Target, a bacterial DUF4440 domain-containing protein: MTPQNTMKKYERALASQDWGLVEPLLHKDICVTFSNGTYKGLHEVKSVFESNFASIKNEKYTISNLHWAHISNTSAVCLYEFNWKGMINGELCSGGGRGTSVLIFEDEQWQIMTEHLGLNAS

Starting design, a 93-residue minibinder: MRKISYRELRREVRETLSPYLTEEQLREVFREIRKRLRKILKNRSPEEAEKQIRKVMEFLKNLLGAGEMPALWVPVVAVLNLIRAYVRSVWGQ

The site on the target combines nonpolar side chains, including Phe34, Ile56, Phe82, Trp84 and Ile88, with polar Ser35 and Asn52 and acidic Glu91. The binder meets it with a loop, Gly67 to Met69, and the fourth helix that follows. All structures and binding outcomes here are computed rather than measured. Each trial edits the parent sequence, meaning the best design so far.

## Trial 1: G67M

What does G67M mean for binding to the target?

Prediction: Binding is essentially unaltered, and the edit is not kept.

The binder's Gly67 hydrogen-bonds through its backbone to target Trp84 and Gly96. Methionine keeps both bonds and adds contact with target Leu119, while binder Glu68 loses contact with target Phe34. The backbone seems to do the main work here.

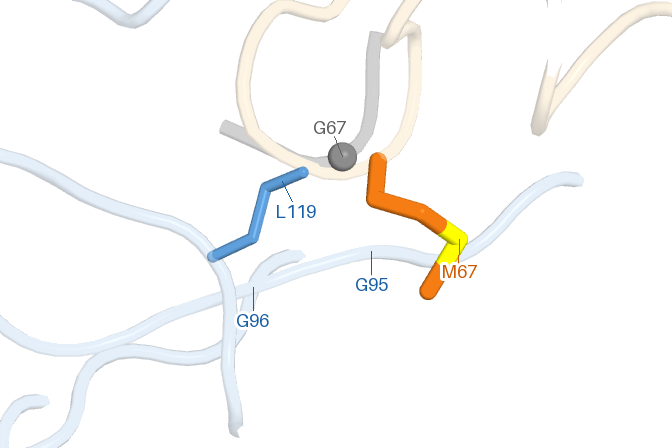
G67M near target Gly95, Gly96 and Leu119, with the old side chain gray, the new one orange and target residues blue. The close-ups each come from a single predicted structure, whose polar contacts are dashed; the description keeps to bonds found in a majority of the models.

## Trial 2: V74D

Relative to the parent sequence, would V74D raise or lower binding?

Prediction: Lower it, most likely, so valine stays.

Val74, in the binder's fourth helix, only grazes target Ser55, Ile88 and Asn89. With aspartate, the binder cannot be placed reliably on the target. Such light contacts explain little, though aspartate is costly to shield from water and suits helices poorly.

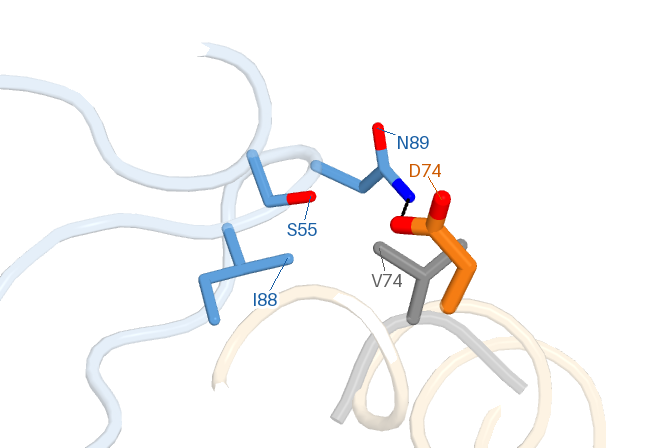
V74D beside target Ser55, Ile88 and Asn89.

## Trial 3: P70L

Where does P70L stand against the parent sequence in binding the target?

Prediction: Far behind it, and proline is retained.

At the start of the binder's fourth helix, Pro70 rests against target Asn52, Ile56 and Trp84. The leucine variant yields no dependable bound structure. Its branched side chain may fit poorly where the compact ring sits, even though both are nonpolar.

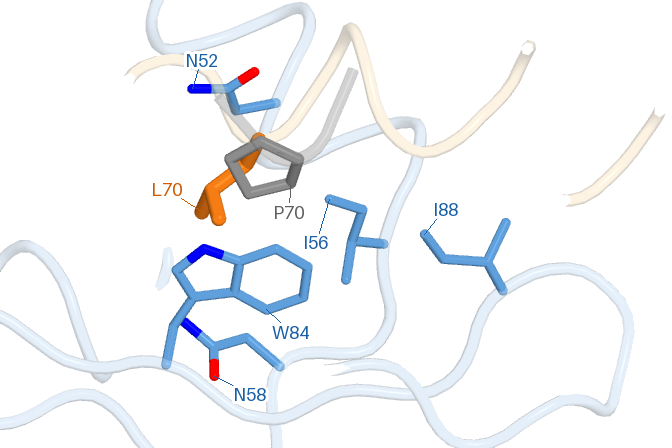
P70L among target Asn52, Ile56, Trp84 and Ile88.

## Trial 4: E68K

Does the E68K variant lose affinity for the target?

Prediction: Yes, affinity is expected to fall, and the edit is dropped.

Glu68 in the binder's loop lies against target Phe34, Ser35 and Phe82, hydrogen-bonding to the serine's side chain and backbone. With lysine, the binding arrangement becomes uncertain. A long, positively charged side chain probably suits this spot poorly.

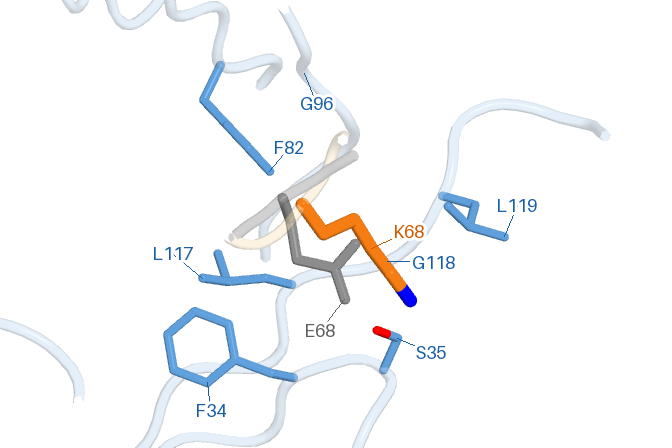
E68K with target Phe34, Ser35, Phe82 and Leu119.

## Trial 5: G67N

What is the binding consequence of G67N?

Prediction: Little or none, so glycine stays.

Asparagine preserves the binder loop's backbone bonds to target Trp84 and Gly96 and reaches target Leu119. Binder Glu68 also gains contact with target Leu117, and binder Met69 with target Tyr39. As with methionine, added contact brings no clear benefit.

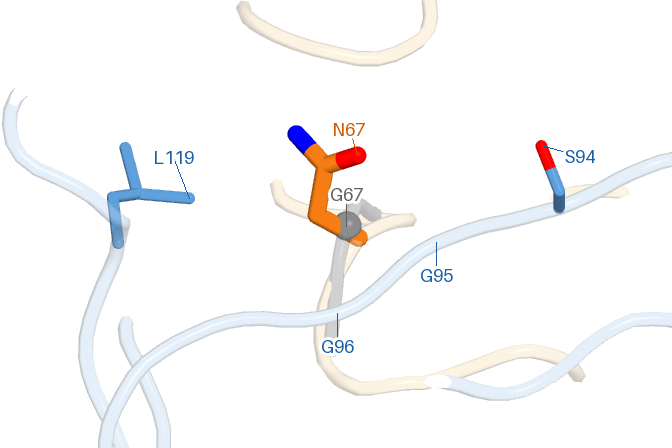
G67N beside target Ser94, Gly95, Gly96 and Leu119.

## Trial 6: K3E

Would K3E be expected to strengthen or weaken binding?

Prediction: Neither; binding likely stays the same, as does the parent sequence.

Lys3 lies in a loop near the binder's amino terminus. Neither it nor glutamate makes lasting contact with the target, which probably explains why the charge reversal is tolerated.

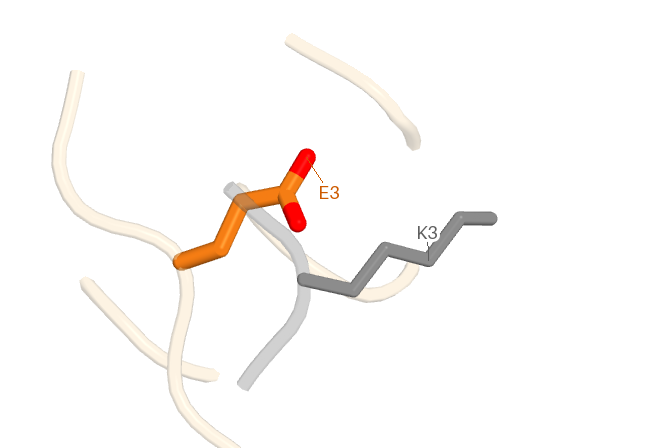
K3E, with no target residue close enough to draw.

## Trial 7: R84Q

How does R84Q compare with the parent sequence in binding?

Prediction: It falls behind, so arginine remains.

Arg84 in the binder's fourth helix forms a salt bridge with target Glu91. Glutamine is shorter and neutral, and the variant finds no convincing position on the target. Loss of the charge pairing is the likely cause.

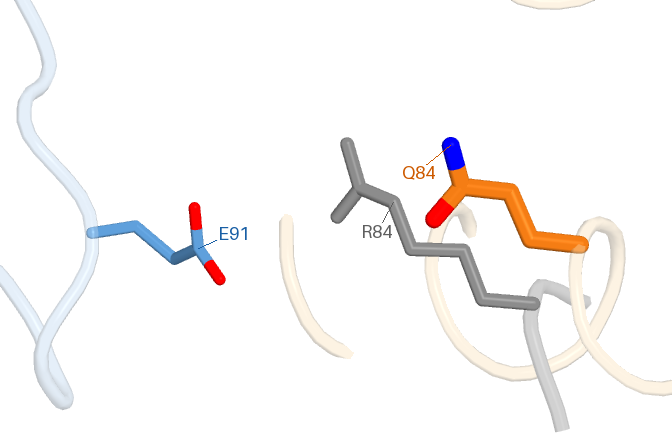
R84Q and target Glu91.

## Trial 8: P70R

Does P70R cost the binder affinity?

Prediction: No, modelled affinity is preserved, though the edit is not adopted.

Arginine keeps proline's contacts with target Asn52, Ile56 and Trp84. It adds a backbone hydrogen bond to Asn52, contact with target Tyr61 and a salt bridge with target Glu59, while binder Ala71 stops leaning on Asn52. Its flexible stem and charged tip may compensate for the lost ring without surpassing it.

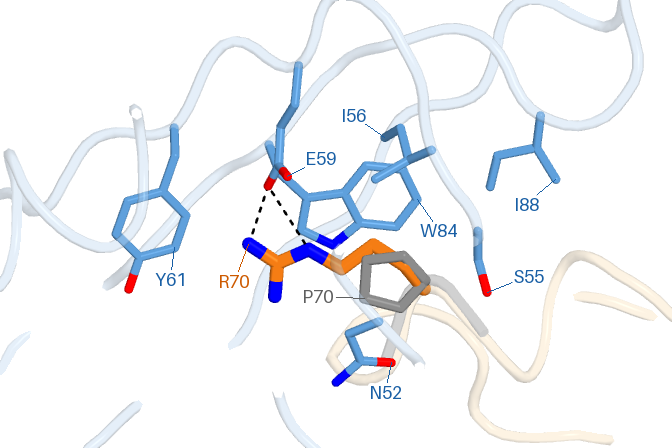
P70R among target Asn52, Ile56, Glu59, Tyr61 and Trp84.

## Trial 9: V77A

What effect does V77A have on binding?

Prediction: Binding is reduced, and valine is kept.

Val77 in the binder's fourth helix presses against target Glu91. With alanine, no trustworthy complex emerges. Alanine favors helices but lacks two of valine's carbons, suggesting that this position needs bulk to reach the target.

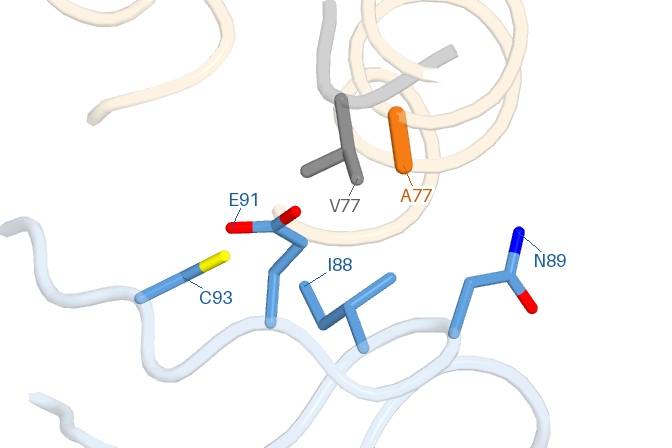
V77A facing target Ile88, Asn89, Glu91 and Cys93.

## Trial 10: W73M

Relative to the parent sequence, should W73M raise or lower binding?

Prediction: Raise it, most likely by a large margin. This variant becomes the parent sequence.

Trp73 in the binder's fourth helix sits against target Trp84, Ile88 and Cys93, and methionine keeps the same partners. The gains appear elsewhere: binder Arg54 forms a salt bridge with target Glu91, binder Lys61 hydrogen-bonds to the backbone of target Ser94, and binder Met69 meets target Asn36. A slimmer, flexible side chain may cover this nonpolar patch while letting the neighboring third helix settle against the target.

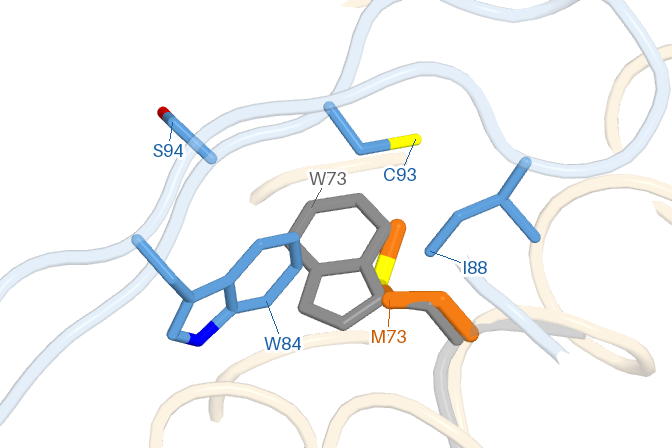
W73M against target Trp84, Ile88, Cys93 and Ser94.

## Trial 11: E68D

Where does E68D stand in binding relative to the new parent sequence?

Prediction: Ahead of it, so E68D is carried forward with W73M.

Aspartate keeps glutamate's hydrogen bonds to target Ser35 and its contacts with target Phe34 and Leu119, and adds target Phe82. Binder Gly65 gains a backbone hydrogen bond to Ser35, binder Val77 reaches target Ile88, and binder Leu80 meets target Glu91, although binder Met69 leaves target Asn36. With the charge unchanged, the shorter side chain plausibly allows a snugger fit.

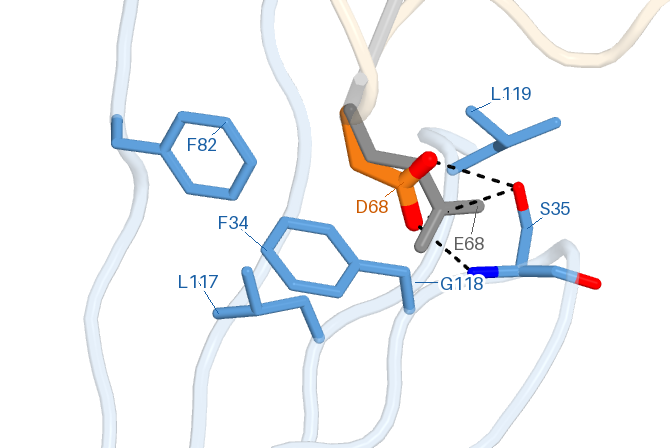
E68D with target Phe34, Ser35, Phe82 and Leu119.

## Trial 12: P70Y

Does the P70Y variant lose affinity for the target?

Prediction: Yes, computed affinity drops, and proline stays.

Tyrosine retains contact with target Asn52, Ile56 and Trp84, adding a hydrogen bond to target Glu59 and a backbone one to Asn52. Binder Met69 regains target Asn36, but binder Val77 loses target Ile88. The large, rigid ring may nudge the helix enough to outweigh the new bonds.

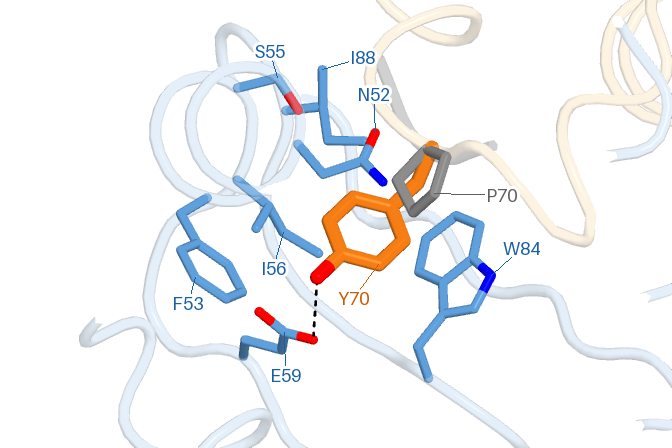
P70Y among target Asn52, Ile56, Glu59, Trp84 and Ile88.

## Trial 13: V87I

What does V87I do to binding?

Prediction: It leaves binding much the same and is not carried forward.

At position 87 in the binder's fourth helix, neither valine nor isoleucine consistently touches the target, so the extra carbon appears to have nothing to contribute.

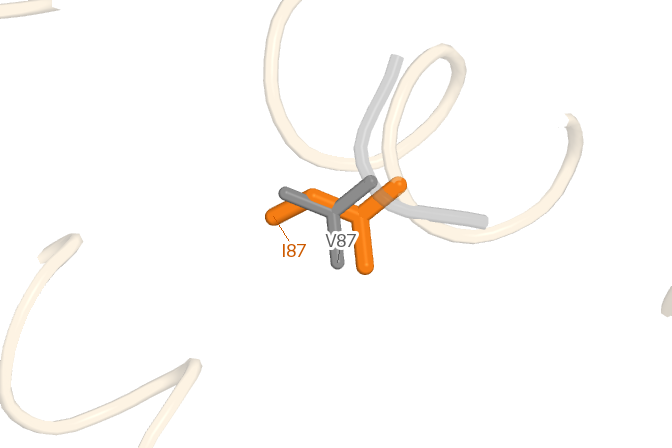
V87I, with no target residue near enough to show.

## Trial 14: K61N

Would K61N be expected to raise or lower binding?

Prediction: Lower it, most likely sharply, so lysine remains.

From the binder's third helix, Lys61 donates a hydrogen bond to the backbone of target Ser94. Asparagine makes no persistent target contact. It can donate hydrogen bonds too, but is probably too short to span the gap, and it lacks lysine's charge.

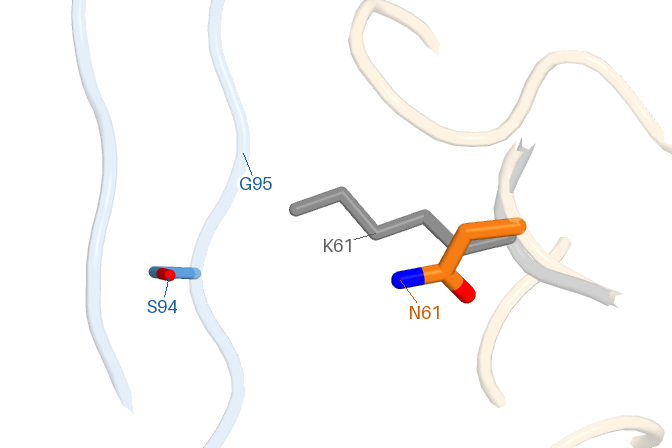
K61N opposite target Ser94 and Gly95.

## Trial 15: A85L

How does A85L compare with the parent sequence in binding the target?

Prediction: The two are about level, and alanine stays.

Binder Ala85 follows the salt-bridging Arg84 but has no regular target partner, and neither does leucine. Consecutive helix residues point in different directions, so the added bulk probably misses the interface.

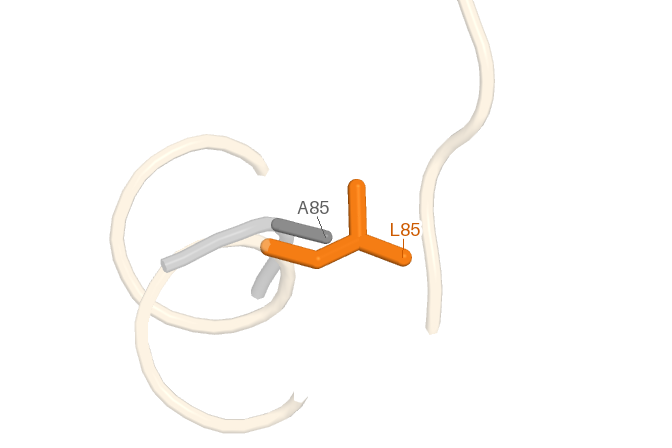
A85L, with no target residue within drawing range.

## Trial 16: N81Q

Is affinity lost with N81Q?

Prediction: No, affinity is expected to hold, and the parent sequence is unchanged.

Asn81 in the binder's fourth helix has no stable target contact. The longer glutamine just brushes target Asn89 and Glu91, apparently too lightly to matter.

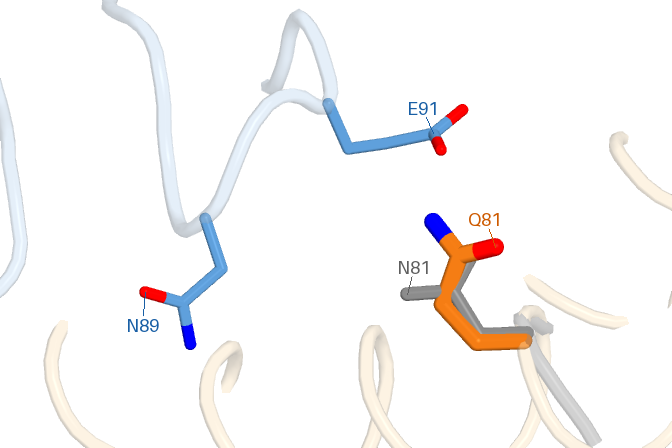
N81Q near target Asn89 and Glu91.

## Trial 17: D68A

What is the consequence of D68A for binding?

Prediction: Binding is about the same, and aspartate is retained.

Alanine gives up the hydrogen bonds to target Ser35 and the packing against target Phe34, Ser35 and Phe82, keeping only Leu119. Binder Met69 gains contact with target Asn52. Together with the glutamate and lysine results, this suggests that shortness matters more here than hydrogen bonding. Aspartate's bonds may only just repay the cost of taking its charge out of water.

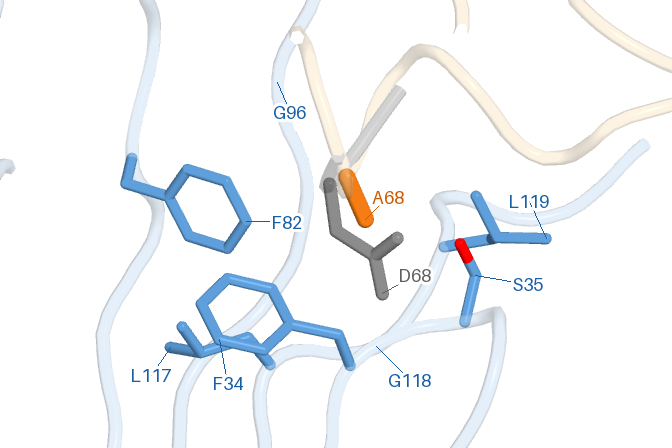
D68A with target Phe34, Ser35, Phe82 and Leu119.

## Trial 18: R54K

Relative to the parent sequence, would R54K raise or lower binding?

Prediction: Neither; binding is likely unchanged, and arginine stays.

Arg54 in the binder's third helix forms a salt bridge with target Glu91 and a hydrogen bond to the backbone of target Leu92. Lysine sustains neither, so the contacts do not explain the outcome. These bonds may be dispensable, or a nearby positive charge may suffice.

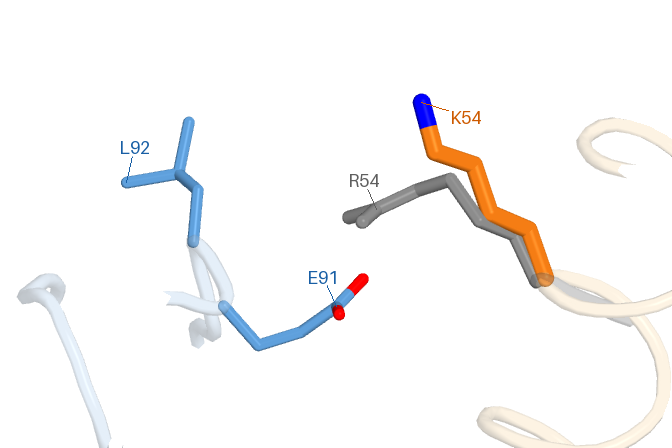
R54K beside target Glu91 and Leu92.

## What this target wants

The best design carries W73M+E68D and is predicted to bind far better than the starting design, with a confidently modelled interface.

Final sequence: MRKISYRELRREVRETLSPYLTEEQLREVFREIRKRLRKILKNRSPEEAEKQIRKVMEFLKNLLGAGDMPALMVPVVAVLNLIRAYVRSVWGQ

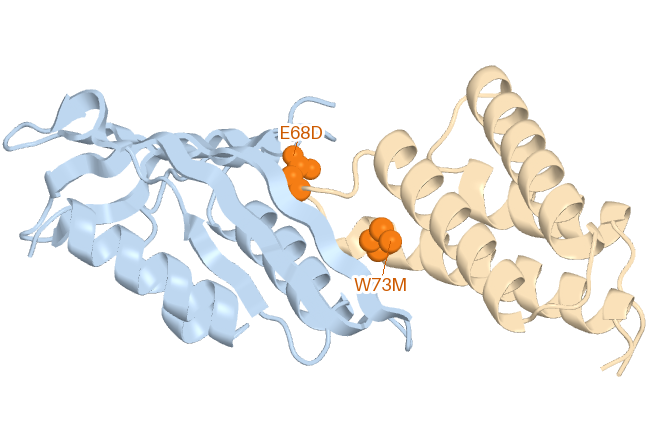
The final complex, with the target pale blue, the binder pale orange and the W73M+E68D side chains as orange spheres.

The predictions favor a flexible nonpolar side chain at binder position 73, methionine rather than tryptophan, against target Trp84, Ile88 and Cys93. They also favor the long hydrogen-bond donor Lys61 reaching the backbone of target Ser94, binder Val77 against target Ile88 and Glu91, and binder Arg84 pairing its charge with that glutamate.

In the binder's loop, position 67 bonds through its backbone and tolerates methionine or asparagine, while position 68 does best with a short side chain, aspartate or alanine. Proline suits binder position 70, against target Asn52, Ile56 and Trp84, and arginine is an acceptable alternative.

The predictions advise against giving the binder leucine or tyrosine at 70, lysine at 68 or aspartate at 74, and against the shorter replacements tried at 61, 77 and 84. Overall, they appear to reward side chains that let the whole interface fit, more than those that simply add contacts.